# A nanobody against a bacterial DUF1492 domain-containing protein

Target: MNAKEYLKQAFYLDKRINSKLEQVESLNALATKATSTLSDMPKSPNRGTSKLEDTIIKIVDLQEEINRDIDKLVDLKKEIVRTIKKIEDKELQVVLEKRYLCFESWEKIAVEMNYSIQHIFRLHSKALKNIEI

Starting nanobody: QVQLVESGGGLVQAGGSLRLSCAASGLTLSDYITGWFRQAPGKEREFVAAIFPNGGTHYADSVKGRFTISRDNSKNTQYLQMNSLKPEDTAVYYCAALATGSRPSLRRTLYWGQGTQVTVSS

Structure prediction before any mutation:
Amino acid sequence: MNAKEYLKQAFYLDKRINSKLEQVESLNALATKATSTLSDMPKSPNRGTSKLEDTIIKIVDLQEEINRDIDKLVDLKKEIVRTIKKIEDKELQVVLEKRYLCFESWEKIAVEMNYSIQHIFRLHSKALKNIEI
Amino acid sequence: QVQLVESGGGLVQAGGSLRLSCAASGLTLSDYITGWFRQAPGKEREFVAAIFPNGGTHYADSVKGRFTISRDNSKNTQYLQMNSLKPEDTAVYYCAALATGSRPSLRRTLYWGQGTQVTVSS
Repeated sequence: MNAKEYLKQAFYLDKRINSKLEQVESLNALATKATSTLSDMPKSPNRGTSKLEDTIIKIVDLQEEINRDIDKLVDLKKEIVRTIKKIEDKELQVVLEKRYLCFESWEKIAVEMNYSIQHIFRLHSKALKNIEI
Repeated sequence: QVQLVESGGGLVQAGGSLRLSCAASGLTLSDYITGWFRQAPGKEREFVAAIFPNGGTHYADSVKGRFTISRDNSKNTQYLQMNSLKPEDTAVYYCAALATGSRPSLRRTLYWGQGTQVTVSS
């Protein structure tokens, strides 16, 4: 695995978590809508539907996956931080941190560090050569 | 730091009643889909009851008419009133809180209590 692939692992896992969260949001909205329909009836132990129960179970299963992925992301970011800190040049560290831990665009990094985008790309190339995996 | 703490489990004779409580800290229960799951030895975890932020409730077919879920927002606590208990209701009962939508960094989307044992003797 090359340095760039190593550093991008957190980004891909973050995107996967966000995708699963969107699925949960959709399922929660569906389940909430179904429950609102039942709530308009007289208050009594209501007749459940197997479809609503199945939706709740799907939400739980998906959220357990999300929790495992979040734990993995936290551990991965800690490892990436430790690897970046081995680089002596602190300016190179900052470029990698902004890109691969904060998920900033190249344009935003350039603005924040007061450099041209071309200069940021040169710093990034140099930083990648200094990564010890 | 989020905690869900169950209480109220125990041993009861068939036909008896128990009331389970789940007190929450570190989150506001009324913002979550909250409820109860149970697991008997050698069986898969099964859904029991849920209460939604809008107050709507849902029950598994096996407990309808016998169990009632409720929430006291002032105490940040949900309850499961279990009446007409049967030996088949014997299980560890788990409180759950299911987050919706938006992701805060590093925050979990599902929380479980540690479980409370309910044993119904015949």

The site was a mostly helical surface of the DUF1492 protein. The binder's framework and CDR2 covered the target's I56 and V60, while CDR3 reached across Q63 and N67 toward D14. Numbering is sequential along each chain rather than by antibody convention. Every complex here was modelled, so structures and outcomes are predictions, not measurements.

## CDR3 and the CDR2 edge

Round 1 changed the binder's T to S at position 57, T to G at 109 and L to Y at 110. T57 had no lasting contact, while T109 and L110 both lay against the target's Q63 and hydrogen-bonded to N67. Predicted binding went down versus the starting design, which remained the running best. G109 only grazed N67 and Y110 made no stable contact, which probably outweighed small gains elsewhere.

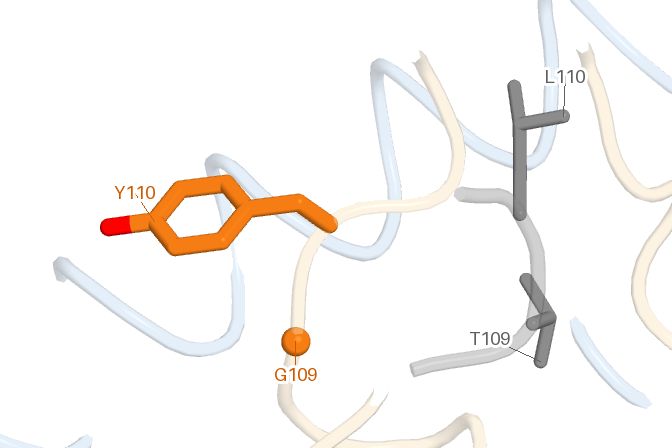
T to G at 109 and L to Y at 110, old binder overlaid on the new pose, with old side chains gray, new ones orange, and no target residues (blue in other close-ups) near enough to draw. These views use one predicted model apiece and draw its polar contacts as dashes; the text counts only contacts that most of the models share.

Round 2 tried A to W at position 99 and R to S at 107. A99's backbone hydrogen-bonded to the target's N28 and Q63, and R107 brushed I70. Modelled binding improved, and both replacements were kept. W99 retained only the Q63 bond and S107 stayed peripheral, but the binder's T100 gained contacts with the target's V24 and N28. The loop may have settled better, though neither replacement can be credited alone.

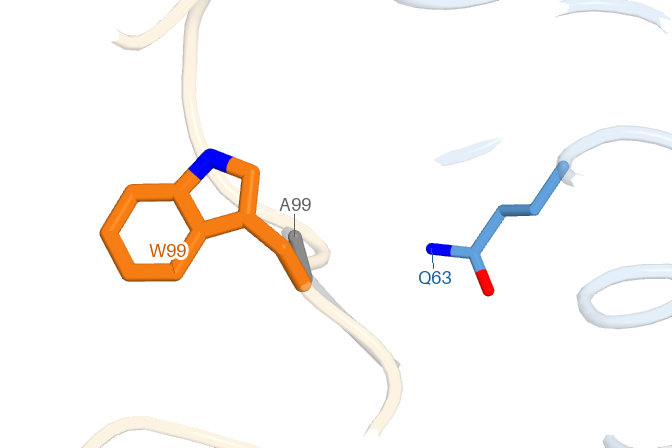
A to W at 99, with the target's Q63.

Round 3 made F to L at position 52 and R to W at 103. F52 covered the target's A31, T32, T35 and I56, while R103 salt-bridged D14, hydrogen-bonded to N18 and touched L21. The modelled variant was seemingly a weaker binder than the running best. L52 reached only A31, and W103 traded its polar bonds for contact with I17, N18, L21 and I70. Lost aromatic coverage, lost charge pairing or both could explain it.

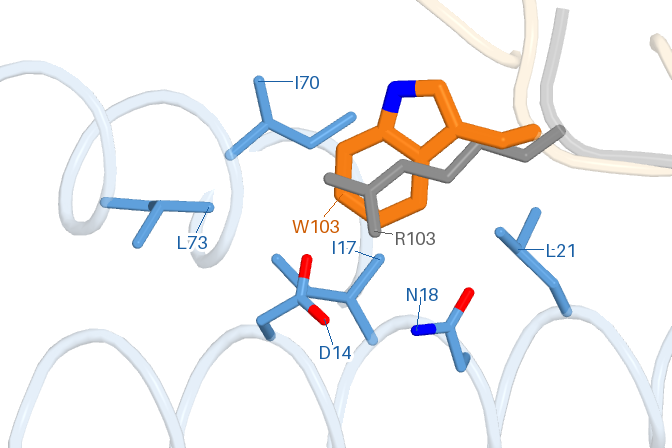
R to W at 103, with the target's D14, I17, N18, L21, I70 and L73.

## CDR3 between the target's N28 and D71

Round 4 swapped T to V at both positions 100 and 109. T100 touched the target's V24 and hydrogen-bonded to N28; T109 bonded to Q63 and N67. My read on the prediction was a probable gain in affinity, and both valines were carried forward. V100 rested on N28, while V109 kept its backbone bonds and added contact with I66. Valine has threonine's branched shape without the hydroxyl, so nonpolar fit apparently mattered more than the lost side-chain bonds.

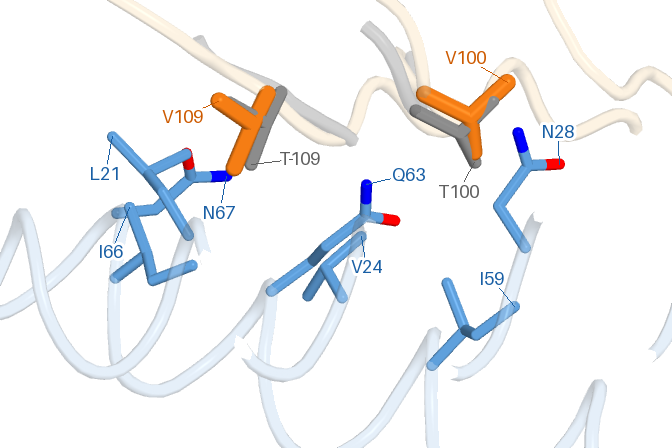
T to V at 100 and 109, with the target's L21, V24, N28, I59, Q63, I66 and N67.

Round 5 brought L to F at position 98 and V to T at 100. L98 sat against the target's I59, V60 and Q63, and V100 against N28. This form was predicted to perform far worse than the running best. F98 exchanged Q63 for I56, and T100 scarcely reached N28. The larger ring may have shifted the loop, with the polar threonine possibly adding to the cost.

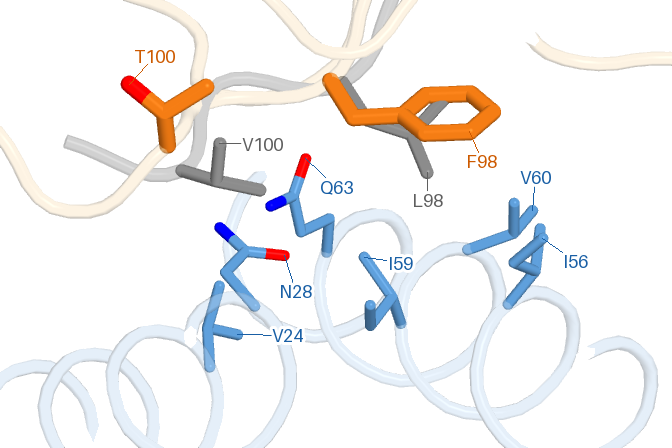
L to F at 98 and V to T at 100, with the target's V24, N28, I56, I59, V60 and Q63.

Round 6 used V to G at position 100, which touched the target's N28, and R to Y at 108, which touched N67 and salt-bridged D71. The modelled complex appeared less stable than the running best. Y108 met N67 and I70 and hydrogen-bonded to D71, but G100 made only glancing contacts and the binder's L98 lost Q63. Glycine may have loosened the loop.

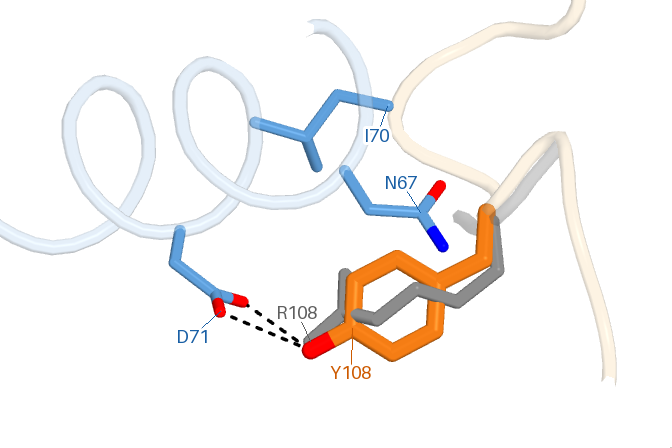
R to Y at 108, with the target's N67, I70 and D71.

Round 7 combined I to R at position 33, V to F at 100 and G to Y at 101. I33 skimmed the target's N28 and I59, V100 lay on N28, and G101 brushed E25. Predicted binding fell sharply versus the running best. The complex could not be modelled reliably, so crowding by three larger side chains is only a guess.

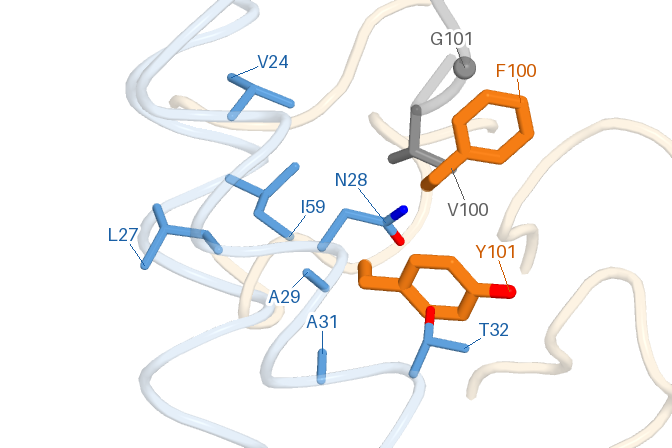
V to F at 100 and G to Y at 101, overlaid on the earlier pose, with the target's V24, L27, N28, A29, A31, T32 and I59.

Round 8 tested V to S at position 100 and V to N at 109, the valines contacting the target's N28 and its Q63, I66 and N67, respectively. Computed binding worsened greatly. Both new residues made only faint contacts, and the binder's R103 lost its bonds to the target's D14 and N18. These polar side chains probably seated CDR3 less well.

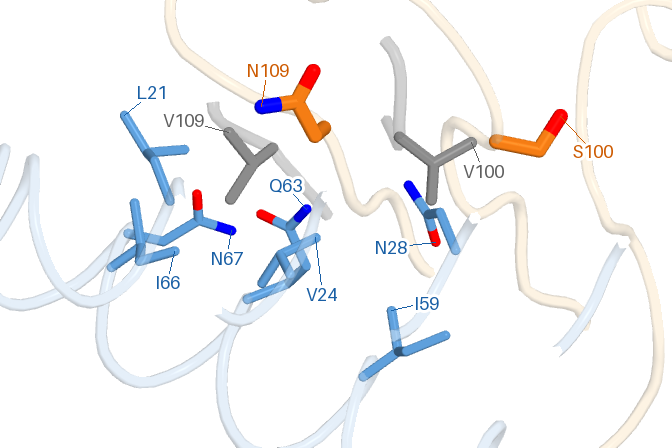
V to S at 100 and V to N at 109, with the target's L21, V24, N28, I59, Q63, I66 and N67.

Round 9 reverted W to A at position 99 and V to T at 100. W99's backbone bonded to the target's Q63, and V100 met N28. The variant was predicted to bind much more weakly than the running best, with no trustworthy placement. The starting design had docked with both residues, so their effect seemingly depended on the rest of the loop.

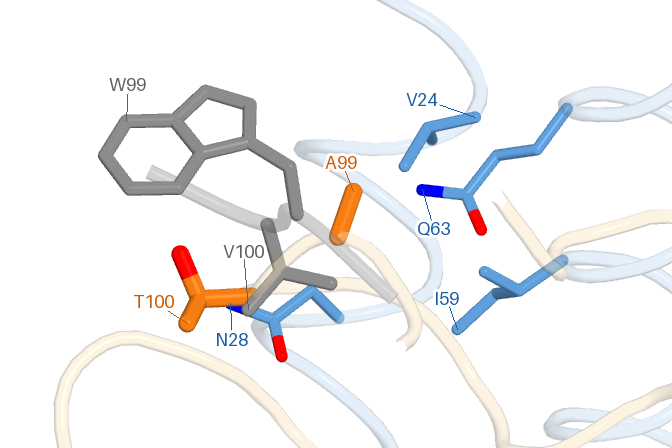
W to A at 99 and V to T at 100, overlaid on the earlier pose, with the target's V24, N28, I59 and Q63.

## The CDRs around the target's I59 and V60

Round 10 paired I to R at position 33, lightly touching the target's N28 and I59, with L to Y at 110, which contacted Q63, E64 and N67. I read the prediction as a probable large loss in affinity. No dependable pose emerged. Each replacement had appeared in an earlier setback, hinting that these spots suited aliphatic residues, but neither was tested alone.

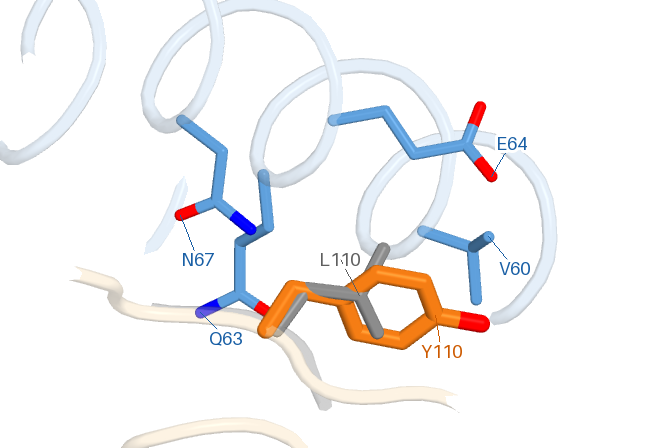
L to Y at 110, with the target's V60, Q63, E64 and N67.

Round 11 made F to W at position 52, N to S at 54 and L to V at 98. F52 covered the target's A31, T32, T35 and I56, N54 grazed the patch around S36, and L98 met I59, V60 and Q63. In the model, this form performed far worse than the running best. Its placement was too uncertain for contacts to explain why.

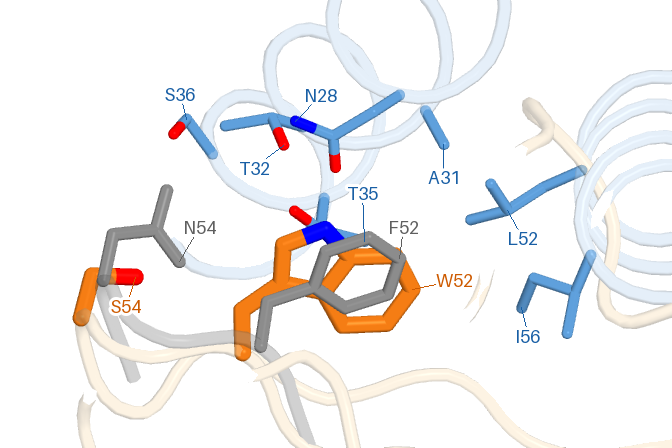
F to W at 52 and N to S at 54, overlaid on the earlier pose, with the target's N28, A31, T32, T35, S36, L52 and I56.

Round 12 tried L to P at position 98, again at the target's I59, V60 and Q63, and P to A at 104, which brushed L21. The predicted complex appeared less stable than the running best. P98 lost V60 and only skimmed the other two, while A104 made no lasting contact. Proline probably lacked leucine's reach.

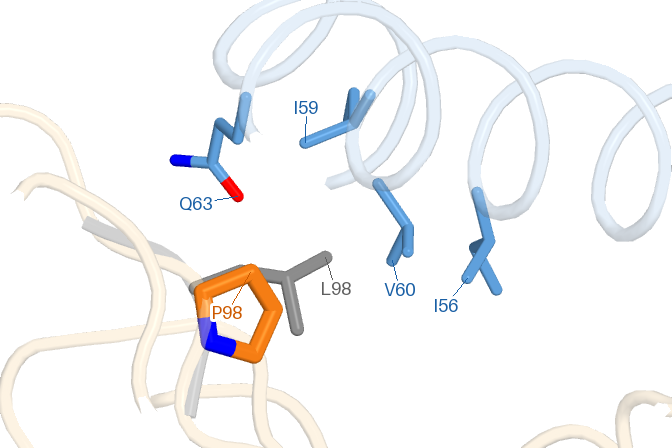
L to P at 98, with the target's I56, I59, V60 and Q63.

## The two flanks of CDR3

Round 13 changed R to M at position 108 and V to I at 109. R108 touched the target's N67 and salt-bridged D71; V109 met Q63 and I66, with backbone bonds to Q63 and N67. Predicted binding dropped steeply versus the running best. M108 kept only N67, and I109 lost the Q63 bond. Those losses were possible causes, but the pair could not be separated.

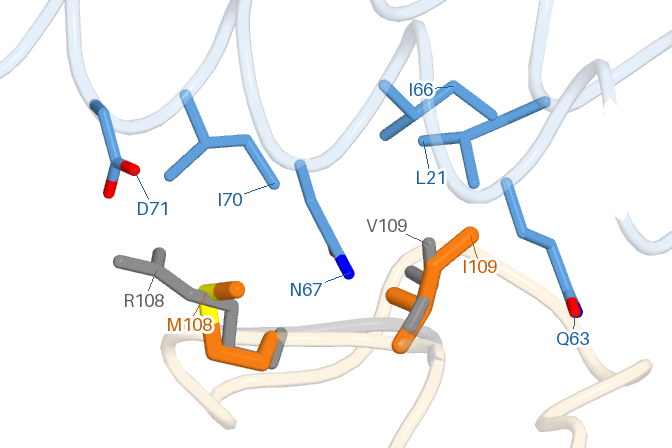
R to M at 108 and V to I at 109, with the target's L21, Q63, I66, N67, I70 and D71.

Round 14 introduced V to T at position 100, beside the target's N28, and G to T at 101, which grazed E25. Modelled binding worsened. T101 pressed against E25 and the binder's W99 gained contacts, but T100 hardly met N28, L98 lost the target's Q63 and R103 lost its D14 salt bridge. The loop had perhaps gained surface at its anchors' expense.

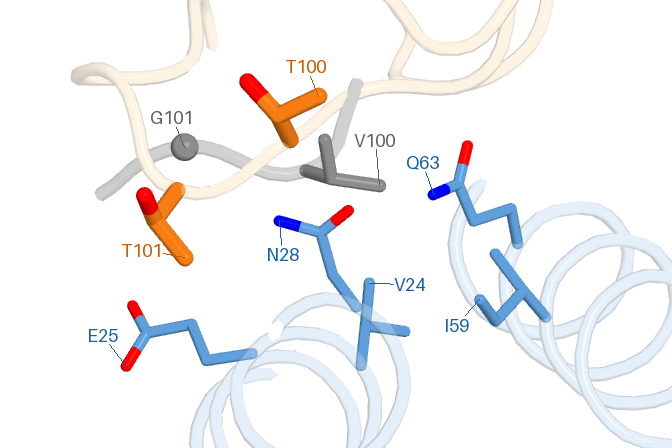
V to T at 100 and G to T at 101, with the target's V24, E25, N28, I59 and Q63.

Round 15 combined T to L at position 34, R to P at 108 and V to I at 109. T34 had no stable target contact, R108 paired with the target's D71, and V109 met Q63, I66 and N67. The modelled variant was seemingly a stronger binder and became the running best. L34 stayed off the target and P108 only brushed N67, but the binder's L106 gained the target's L73 and W112 regained a hydrogen bond to E64. Round 13 also had I109 and lacked the D71 bridge, so the difference lay with P108, L34 or both. Proline may have stiffened the loop favorably.

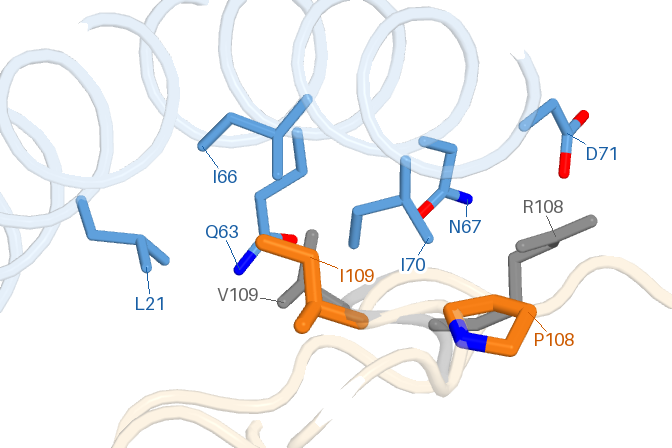
R to P at 108 and V to I at 109, with the target's L21, Q63, I66, N67, I70 and D71.

## The whole interface

The best design overall carried L34, W99, V100, S107, P108 and I109. It had a confidently modelled interface and was predicted to bind far better than the start.

Final nanobody: QVQLVESGGGLVQAGGSLRLSCAASGLTLSDYILGWFRQAPGKEREFVAAIFPNGGTHYADSVKGRFTISRDNSKNTQYLQMNSLKPEDTAVYYCAALWVGSRPSLSPILYWGQGTQVTVSS

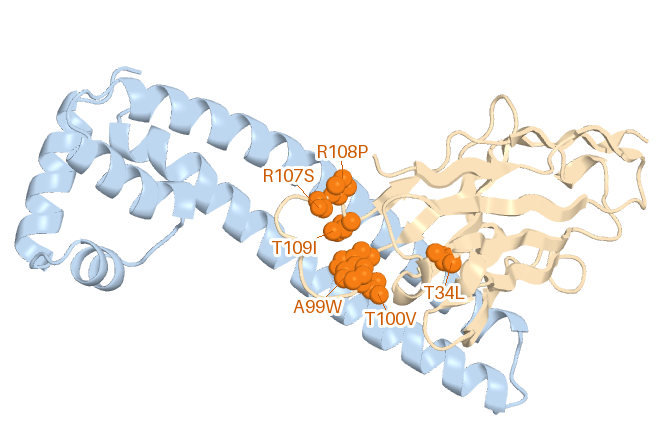
The final complex, target pale blue and binder pale orange, with side chains that differ from the start as orange spheres.

The predictions favored hydrophobic coverage held by a few polar anchors. The binder's F37, F47, F52, H58 and W112 covered the target's surface from A31 to V60, while R45 paired with its E64 and R103 with its D14. In CDR3, they favored leucine at 98 and 110, tryptophan at 99, valine at 100, and valine or isoleucine at 109, with backbone bonds to the target's Q63 and N67. The salt bridge to D71 was dispensable alongside P108 and L34.

Since replacements always came in groups, the cautions are tentative. The predictions argued against resizing the binder's F52 or L98, removing R103's charge, putting glycine or polar residues at 100 and 109, and adding bulk at 33, 100, 101 or 110.